# Designing an antibody Fv against a bacterial disulfide oxidoreductase

The target is a bacterial disulfide oxidoreductase, or possibly one domain of it: MNNSGPITADMTIAEVLQRYPEAEKTLDKYKLHCVGCEVASLETVAVGAATHGVEDLQELLKDLNAAINS

The starting Fv, numbered sequentially along each chain: VH: EVQLVESGGGLVKPGGSLRLSCAASGFTFSKNWMNWVRQAPGKGLEWVGRIDIKARGYPTDYAAPVKGRFTISRDDSKNTLYLQMNSLKSEDTAVYYCTTNDPQYPFVLRFAYWGQGTLVTVSS VL: QSVLTQPPSVSGAPGQRVTISCTGSSSILNDYTTVYWYQQLPGTAPKLIIYGNDQRPSGVPDRFSASKSGPSASLAITGLQAEDEADYYCQSNDYSRGIKVVFGTGTKVTVL

Nothing here has been assayed, and every structure and effect on binding is a model's prediction.

## The light chain around target Asp10

Step 1. Is VL Thr34 to Asp likely to hurt the interaction with the target?

Result: No, it is predicted to help. In CDR-L1, Thr34 hydrogen-bonds to target Thr8 and rests against target Asp10. Asp keeps both contacts and fits more closely against Thr8, which may outweigh having its negative charge near Asp10. This variant becomes the working design.

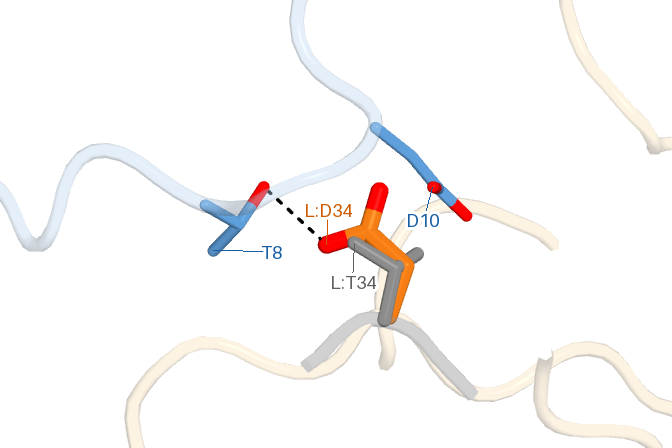
VL Thr34 to Asp beside target Thr8 and Asp10, with the old side chain gray, the new one orange and target residues blue. Each close-up shows one of several predicted models, with close polar atoms joined by dashes; the text goes by what most predictions agree on, which may be fewer bonds.

Step 2. Any binding penalty from VL Tyr36 to Trp?

Result: Yes, a large predicted penalty. Tyr36, also in CDR-L1, hydrogen-bonds to target Asp10. Trp is bulkier and has no hydroxyl, so it probably cannot reproduce that geometry. The model cannot place this variant reliably, and Tyr stays.

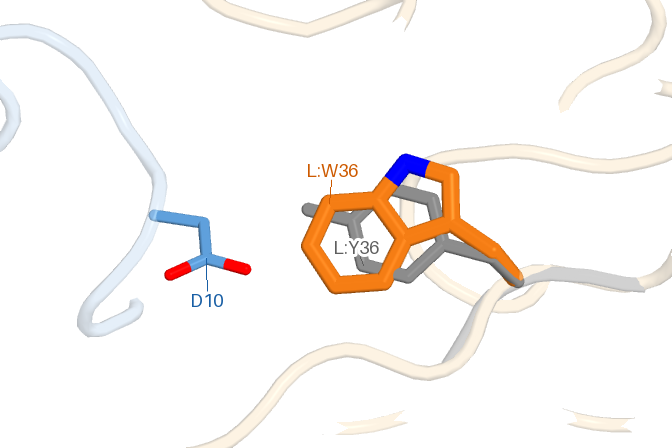
VL Tyr36 to Trp near target Asp10, overlaid on the earlier pose.

Step 3. Weaker or stronger: the binder with VL Asp34 to Leu and VL Tyr95 to Asn?

Result: Much weaker, the model predicts, with no dependable pose. Leu cannot make Asp34's side-chain hydrogen bond to target Thr8. In CDR-L3, Tyr95 covers target Ala9, Ala46 and Leu57 and bonds to Asp10, a wide span for a small Asn. Either substitution could be responsible, and both are dropped.

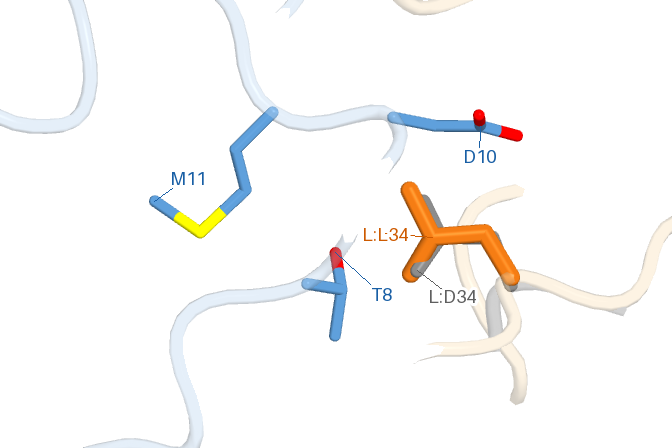
VL Asp34 to Leu near target Thr8, Asp10 and Met11, overlaid on the earlier pose.

Step 4. Is this binder improved by VL Tyr36 to Ile?

Result: It appears not; predicted binding worsens. Short, nonpolar Ile loses the hydrogen bond to target Asp10 and makes no lasting contact. VL Asp34 gains a backbone hydrogen bond with Asp10, apparently too little to compensate, so Tyr36 remains.

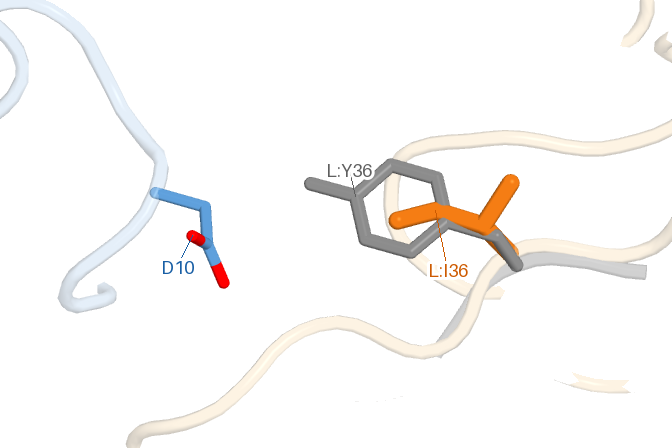
VL Tyr36 to Ile beside target Asp10.

Step 5. Are VH Tyr105 to Trp and VL Tyr36 to Ser tolerated without loss of affinity?

Result: No, predicted affinity falls. In CDR-H3, Tyr105 only grazes target Thr12 and Glu15, and Trp just brushes Thr12. Ser36 has a hydroxyl but loses the bond to target Asp10, suggesting that reach matters too. The two effects cannot be separated, and neither substitution is kept.

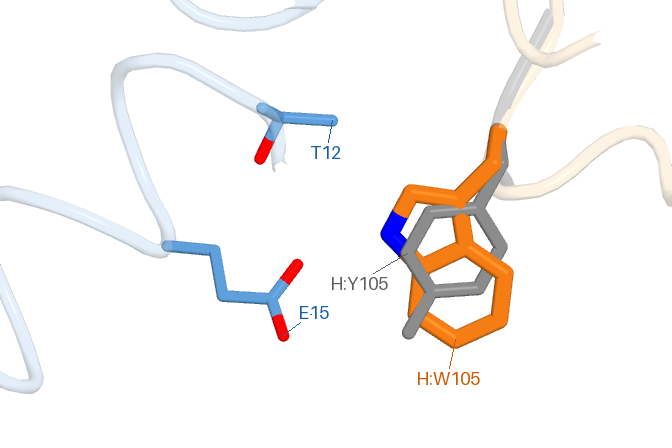
VH Tyr105 to Trp near target Thr12 and Glu15.

## VL Tyr32 and the heavy-chain loops

Step 6. Does the variant with VH Arg56 to Tyr, VL Tyr32 to Asn and VL Tyr36 to Leu bind less well than the working design?

Result: Yes, far less well in the model, which finds no convincing pose. Arg56, in CDR-H2, forms a salt bridge with target Glu43 and a hydrogen bond to target Thr51. Tyr32, in CDR-L1, lies along the target helix at Leu61, Lys62 and Asn65, its backbone bonded to that of Ala9. This discarded variant removes a charge, that ring and the Tyr36 hydroxyl together, so no single cause stands out.

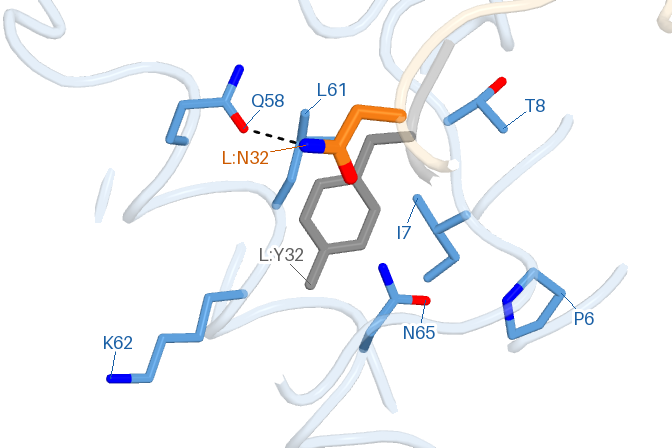
VL Tyr32 to Asn near target Leu61, Lys62 and Asn65.

Step 7. Are VL Tyr32 to His and VL Ile99 to Phe likely to hurt the interaction?

Result: Yes, the predicted damage is large, and the binding mode becomes uncertain. His offers the target helix a smaller, more polar ring, while Phe may crowd the spot where Ile99 of CDR-L3 meets target Val47. Both explanations are inferences, and the working design stands.

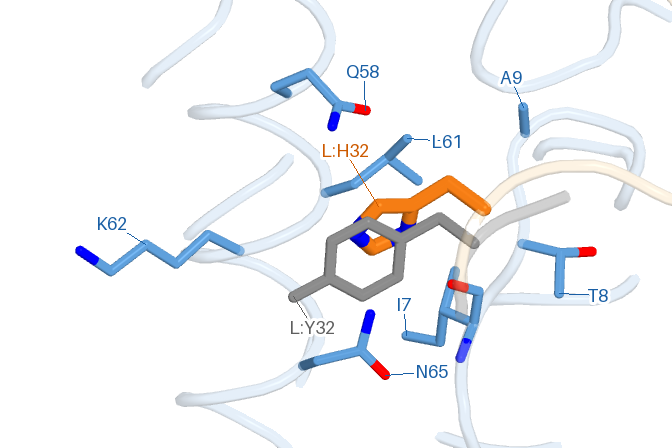
VL Tyr32 to His near target Ala9, Leu61, Lys62 and Asn65, overlaid on the earlier pose.

Step 8. Any binding penalty from VH Val108 to Gln and VL Thr33 to Ser?

Result: None; the model predicts a bonus. In CDR-H3, Val108 touches target Thr44. The longer, polar Gln instead lies against target Asp10 and Thr12 and hydrogen-bonds to the Asp10 backbone. Ser33, like Thr, only skims target Thr8.

The surrounding network shifts too. VH Leu109 gains a backbone hydrogen bond with Asp10, while VL Asp34 bonds to the backbone of target Ala9 and Asp10 and escapes the nearby like charge. VL Asn93 and Tyr95 lose their bonds to Asp10. The new backbone contacts plausibly explain the gain, though neither substitution is tested alone. Both join the working design.

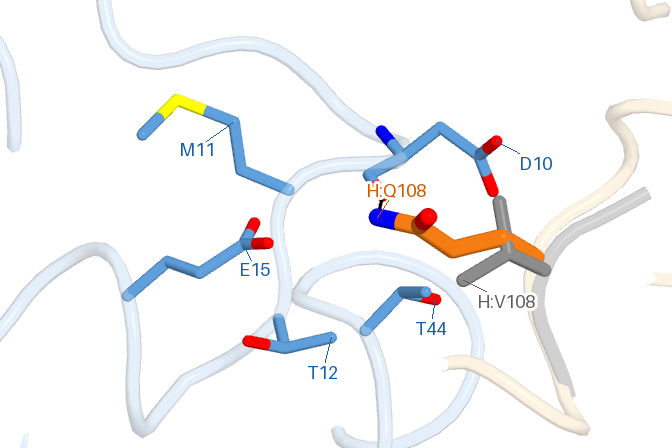
VH Val108 to Gln among target Asp10, Thr12 and Thr44.

Step 9. Weaker or stronger: the binder with VH Tyr105 to Ser and VL Tyr32 to Leu?

Result: Much weaker, by prediction. Ser105 gives up already faint contacts. Leu32 still touches target Leu61 but loses Lys62, Asn65 and the backbone bond to Ala9, and VH Arg56 loses its bond to target Thr51. The reduced coverage at VL 32 is a likely contributor, and the pair is set aside.

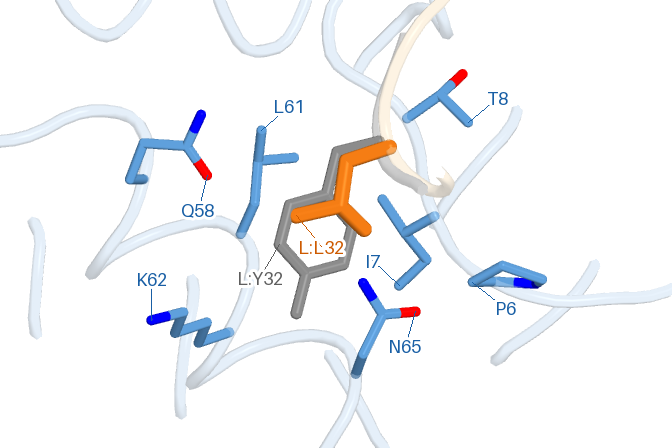
VL Tyr32 to Leu near target Leu61, Lys62 and Asn65.

Step 10. Is this binder improved by VH Leu109 to Phe, VL Tyr36 to Lys and VL Tyr95 to Gly?

Result: It appears not; predicted binding worsens sharply, with no trustworthy pose. Phe adds bulk where Leu109 bonds to target Asp10. Lys36 could in principle pair with that acid, but it replaces a rigid hydrogen-bond donor with a flexible one. Gly removes the ring covering target Ala9, Ala46 and Leu57. Any of these could contribute, and none is kept.

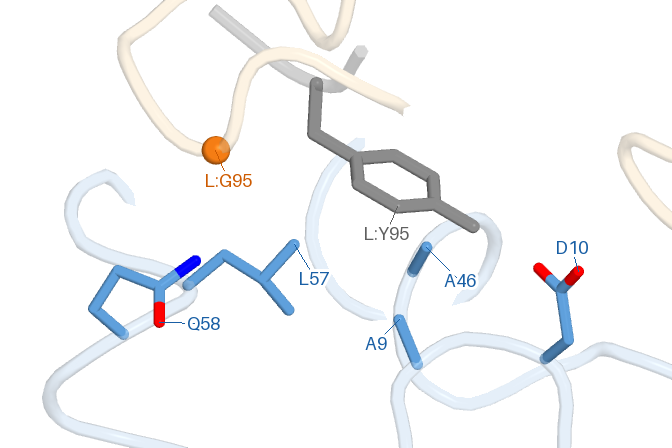
VL Tyr95 to Gly near target Ala9, Ala46 and Leu57.

## CDR-H3 and CDR-L1 on either side of the site

Step 11. Are VH Tyr105 to Glu and VH Phe107 to Leu tolerated without loss of affinity?

Result: No, the model expects affinity to drop. Phe107 sits against target Val39 and Leu42, whereas Leu meets Glu43, a poorer partner for a hydrocarbon side chain. Glu105 makes no persistent contact and puts an acid where Tyr brushed target Glu15. Either change may matter, and the working design is unchanged.

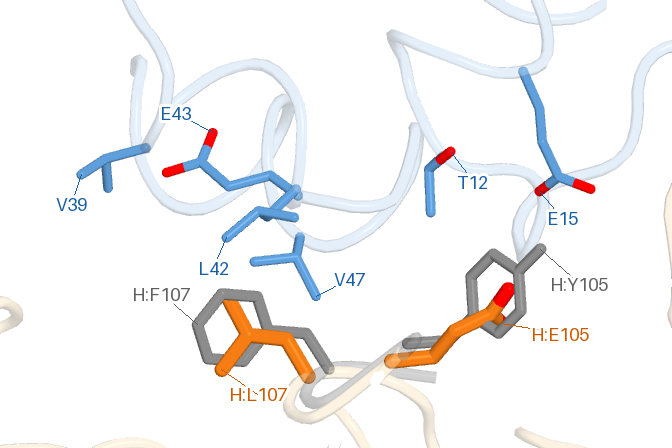
VH Phe107 to Leu and VH Tyr105 to Glu near target Glu15, Val39, Leu42 and Glu43.

Step 12. Does the variant with VH Asn101 to Pro, VL Asp31 to Leu and VL Pro57 to Ala bind less well than the working design?

Result: No, it is predicted to bind better. In CDR-L1, Asp31 hardly reaches target Pro6 and Thr8, while Leu settles against the nonpolar Pro6 ring. VH 101 in CDR-H3 and VL 57 in CDR-L2 make no regular target contact before or after, so any effect there is probably indirect. VL Ile99 adds contact with target Ala46, and VH Arg56 now leans on target Thr51 instead of bonding to it. All three substitutions are carried forward and share the credit.

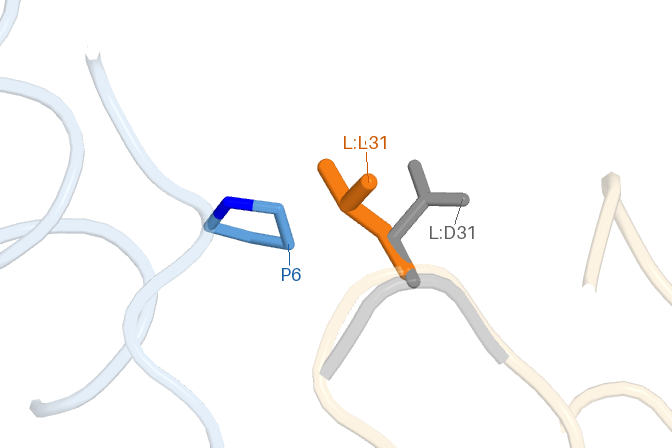
VL Asp31 to Leu beside target Pro6.

Step 13. Are VH Pro106 to Met, VH Phe107 to Asn and VL Leu31 to Trp likely to hurt the interaction?

Result: Yes, severely, according to a model that can no longer settle on a pose. Pro106 only brushes target Leu42 but may stiffen CDR-H3. Asn takes away the Phe107 ring that covers Leu42, and Trp may be too large beside target Pro6. The cause is unresolved, and all three are dropped.

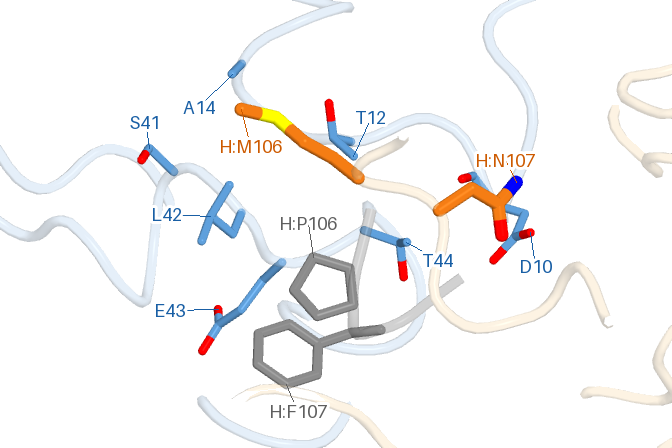
VH Phe107 to Asn and VH Pro106 to Met near target Leu42 and Glu43, overlaid on the earlier pose.

Step 14. Any binding penalty from VH Arg56 to Tyr and VH Gln108 to Lys?

Result: None predicted, and no bonus either. Tyr56 trades the salt bridge with target Glu43 for a hydrogen bond, keeps Thr51 and adds Val39, which VH Phe107 also regains. Lys108 still touches target Asp10 but exchanges the backbone bond and the Thr12 contact for a salt bridge with Glu15. Gains and losses seem to balance, so the working design keeps Arg and Gln.

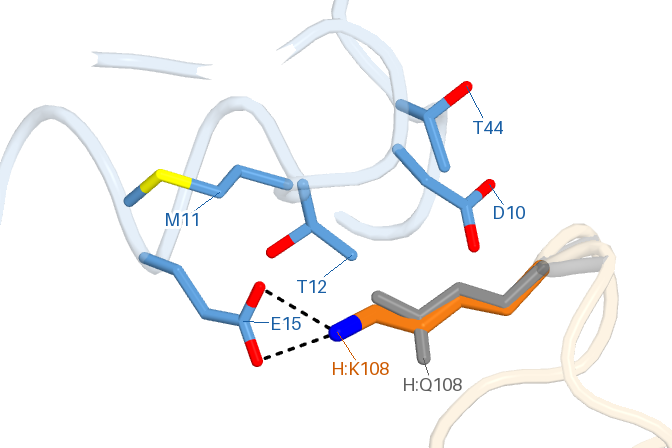
VH Gln108 to Lys among target Asp10, Thr12 and Glu15.

Step 15. Weaker or stronger: the binder with VH Leu109 to Ala, VL Tyr32 to Phe and VL Tyr36 to His?

Result: Far weaker in the prediction. Ala109 keeps the backbone bond with target Asp10. Phe32 preserves most of Tyr's contacts, swapping target Asn65 for Gln58. His36 loses the hydrogen bond and only grazes Asp10, although VH Arg110 gains a salt bridge there. Elsewhere, VH Phe107 picks up target Glu43 and VH Arg56 leaves Thr51. Given step 4, His36 is a suspect, but the contacts do not fully explain so large a fall. The variant is discarded.

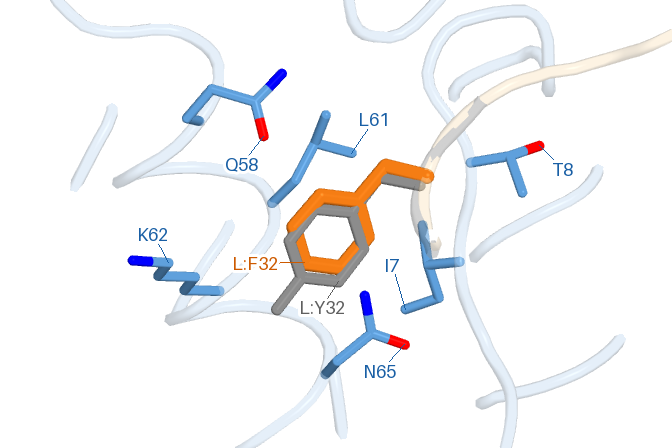
VL Tyr32 to Phe near target Gln58, Leu61, Lys62 and Asn65.

Step 16. Is this binder improved by VL Tyr32 to Val?

Result: It appears not; computed binding worsens greatly. Val keeps the backbone bond to target Ala9 and touches Leu61, but loses Lys62 and Asn65. Other contacts slip as well: VL Leu31 leaves target Pro6, VH Gln108 no longer rests on Asp10, and VH Leu109 loses its bond there. VL Ser33 and Asn93 now bond to Asp10, but VL Asp34 again sits close to its charge. This lone substitution suggests that Tyr32 helps position the wider interface, and Tyr stays.

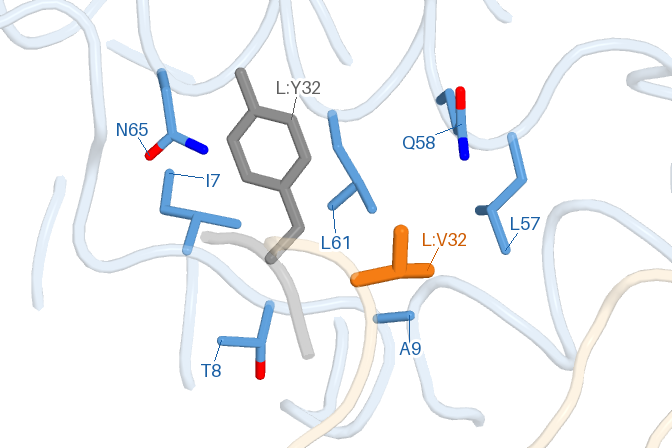
VL Tyr32 to Val near target Ala9, Leu61 and Asn65.

Step 17. Are VH Phe107 to Tyr, VL Asp34 to Gly and VL Tyr95 to Asn tolerated without loss of affinity?

Result: No, the predicted loss is large and the pose unreliable. Tyr107 adds a hydroxyl to the ring that meets nonpolar target Leu42. Gly34 removes the side chain engaging target Thr8, Ala9 and Asp10, and Asn95 again removes a broad aromatic surface. Their shares are unknown, and none is kept.

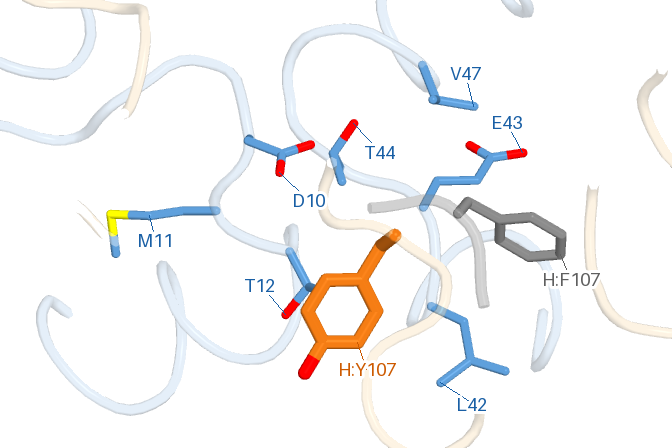
VH Phe107 to Tyr near target Leu42 and Glu43, overlaid on the earlier pose.

## What this target wants from a binder

The best design comes from step 12 and carries VH Pro101 and Gln108 with VL Leu31, Ser33, Asp34 and Ala57. It is predicted to bind far better than the start, with a confidently modelled interface.

Its sequence: VH: EVQLVESGGGLVKPGGSLRLSCAASGFTFSKNWMNWVRQAPGKGLEWVGRIDIKARGYPTDYAAPVKGRFTISRDDSKNTLYLQMNSLKSEDTAVYYCTTPDPQYPFQLRFAYWGQGTLVTVSS VL: QSVLTQPPSVSGAPGQRVTISCTGSSSILNLYSDVYWYQQLPGTAPKLIIYGNDQRASGVPDRFSASKSGPSASLAITGLQAEDEADYYCQSNDYSRGIKVVFGTGTKVTVL

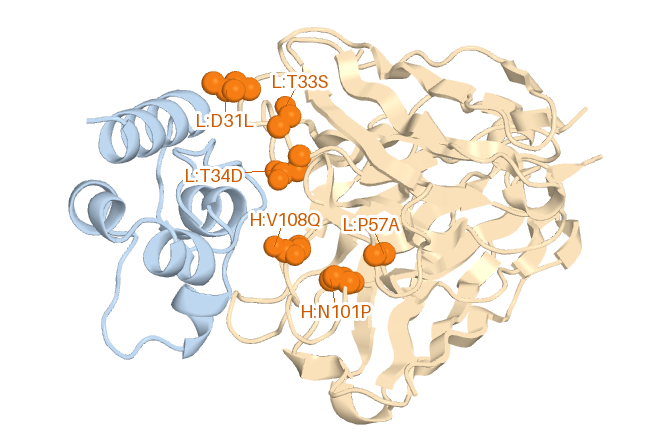
The final complex, with the target pale blue, the binder pale orange and side chains that differ from the start as orange spheres.

The predictions favor hydrogen bonds to the target loop from Thr8 to Asp10, including its backbone. Asp suits VL 34, and VL 36 calls for the reach and hydroxyl of Tyr. VH 108 does well with a long polar side chain such as Gln, while VH 109 contributes through its backbone.

Around that polar centre, the predictions favor aromatic and aliphatic cover: VL Tyr32 along target Leu61, Lys62 and Asn65, VL Tyr95 over Ala9, Ala46 and Leu57, and VH Phe107 on Leu42. VL Leu31 meets target Pro6, and VH Trp33 and VL Ile99 meet Val47. VH 56 pairs with target Glu43 through Arg, though Tyr is tolerated alongside VH Lys108.

The clearest things to avoid are shrinking VL Tyr32 and replacing VL Tyr36, since lone substitutions at each weaken predicted binding. Variants that replace VL Tyr95 or VH Phe107 also fare poorly, but always with other changes present, so the case for those two rings is less direct.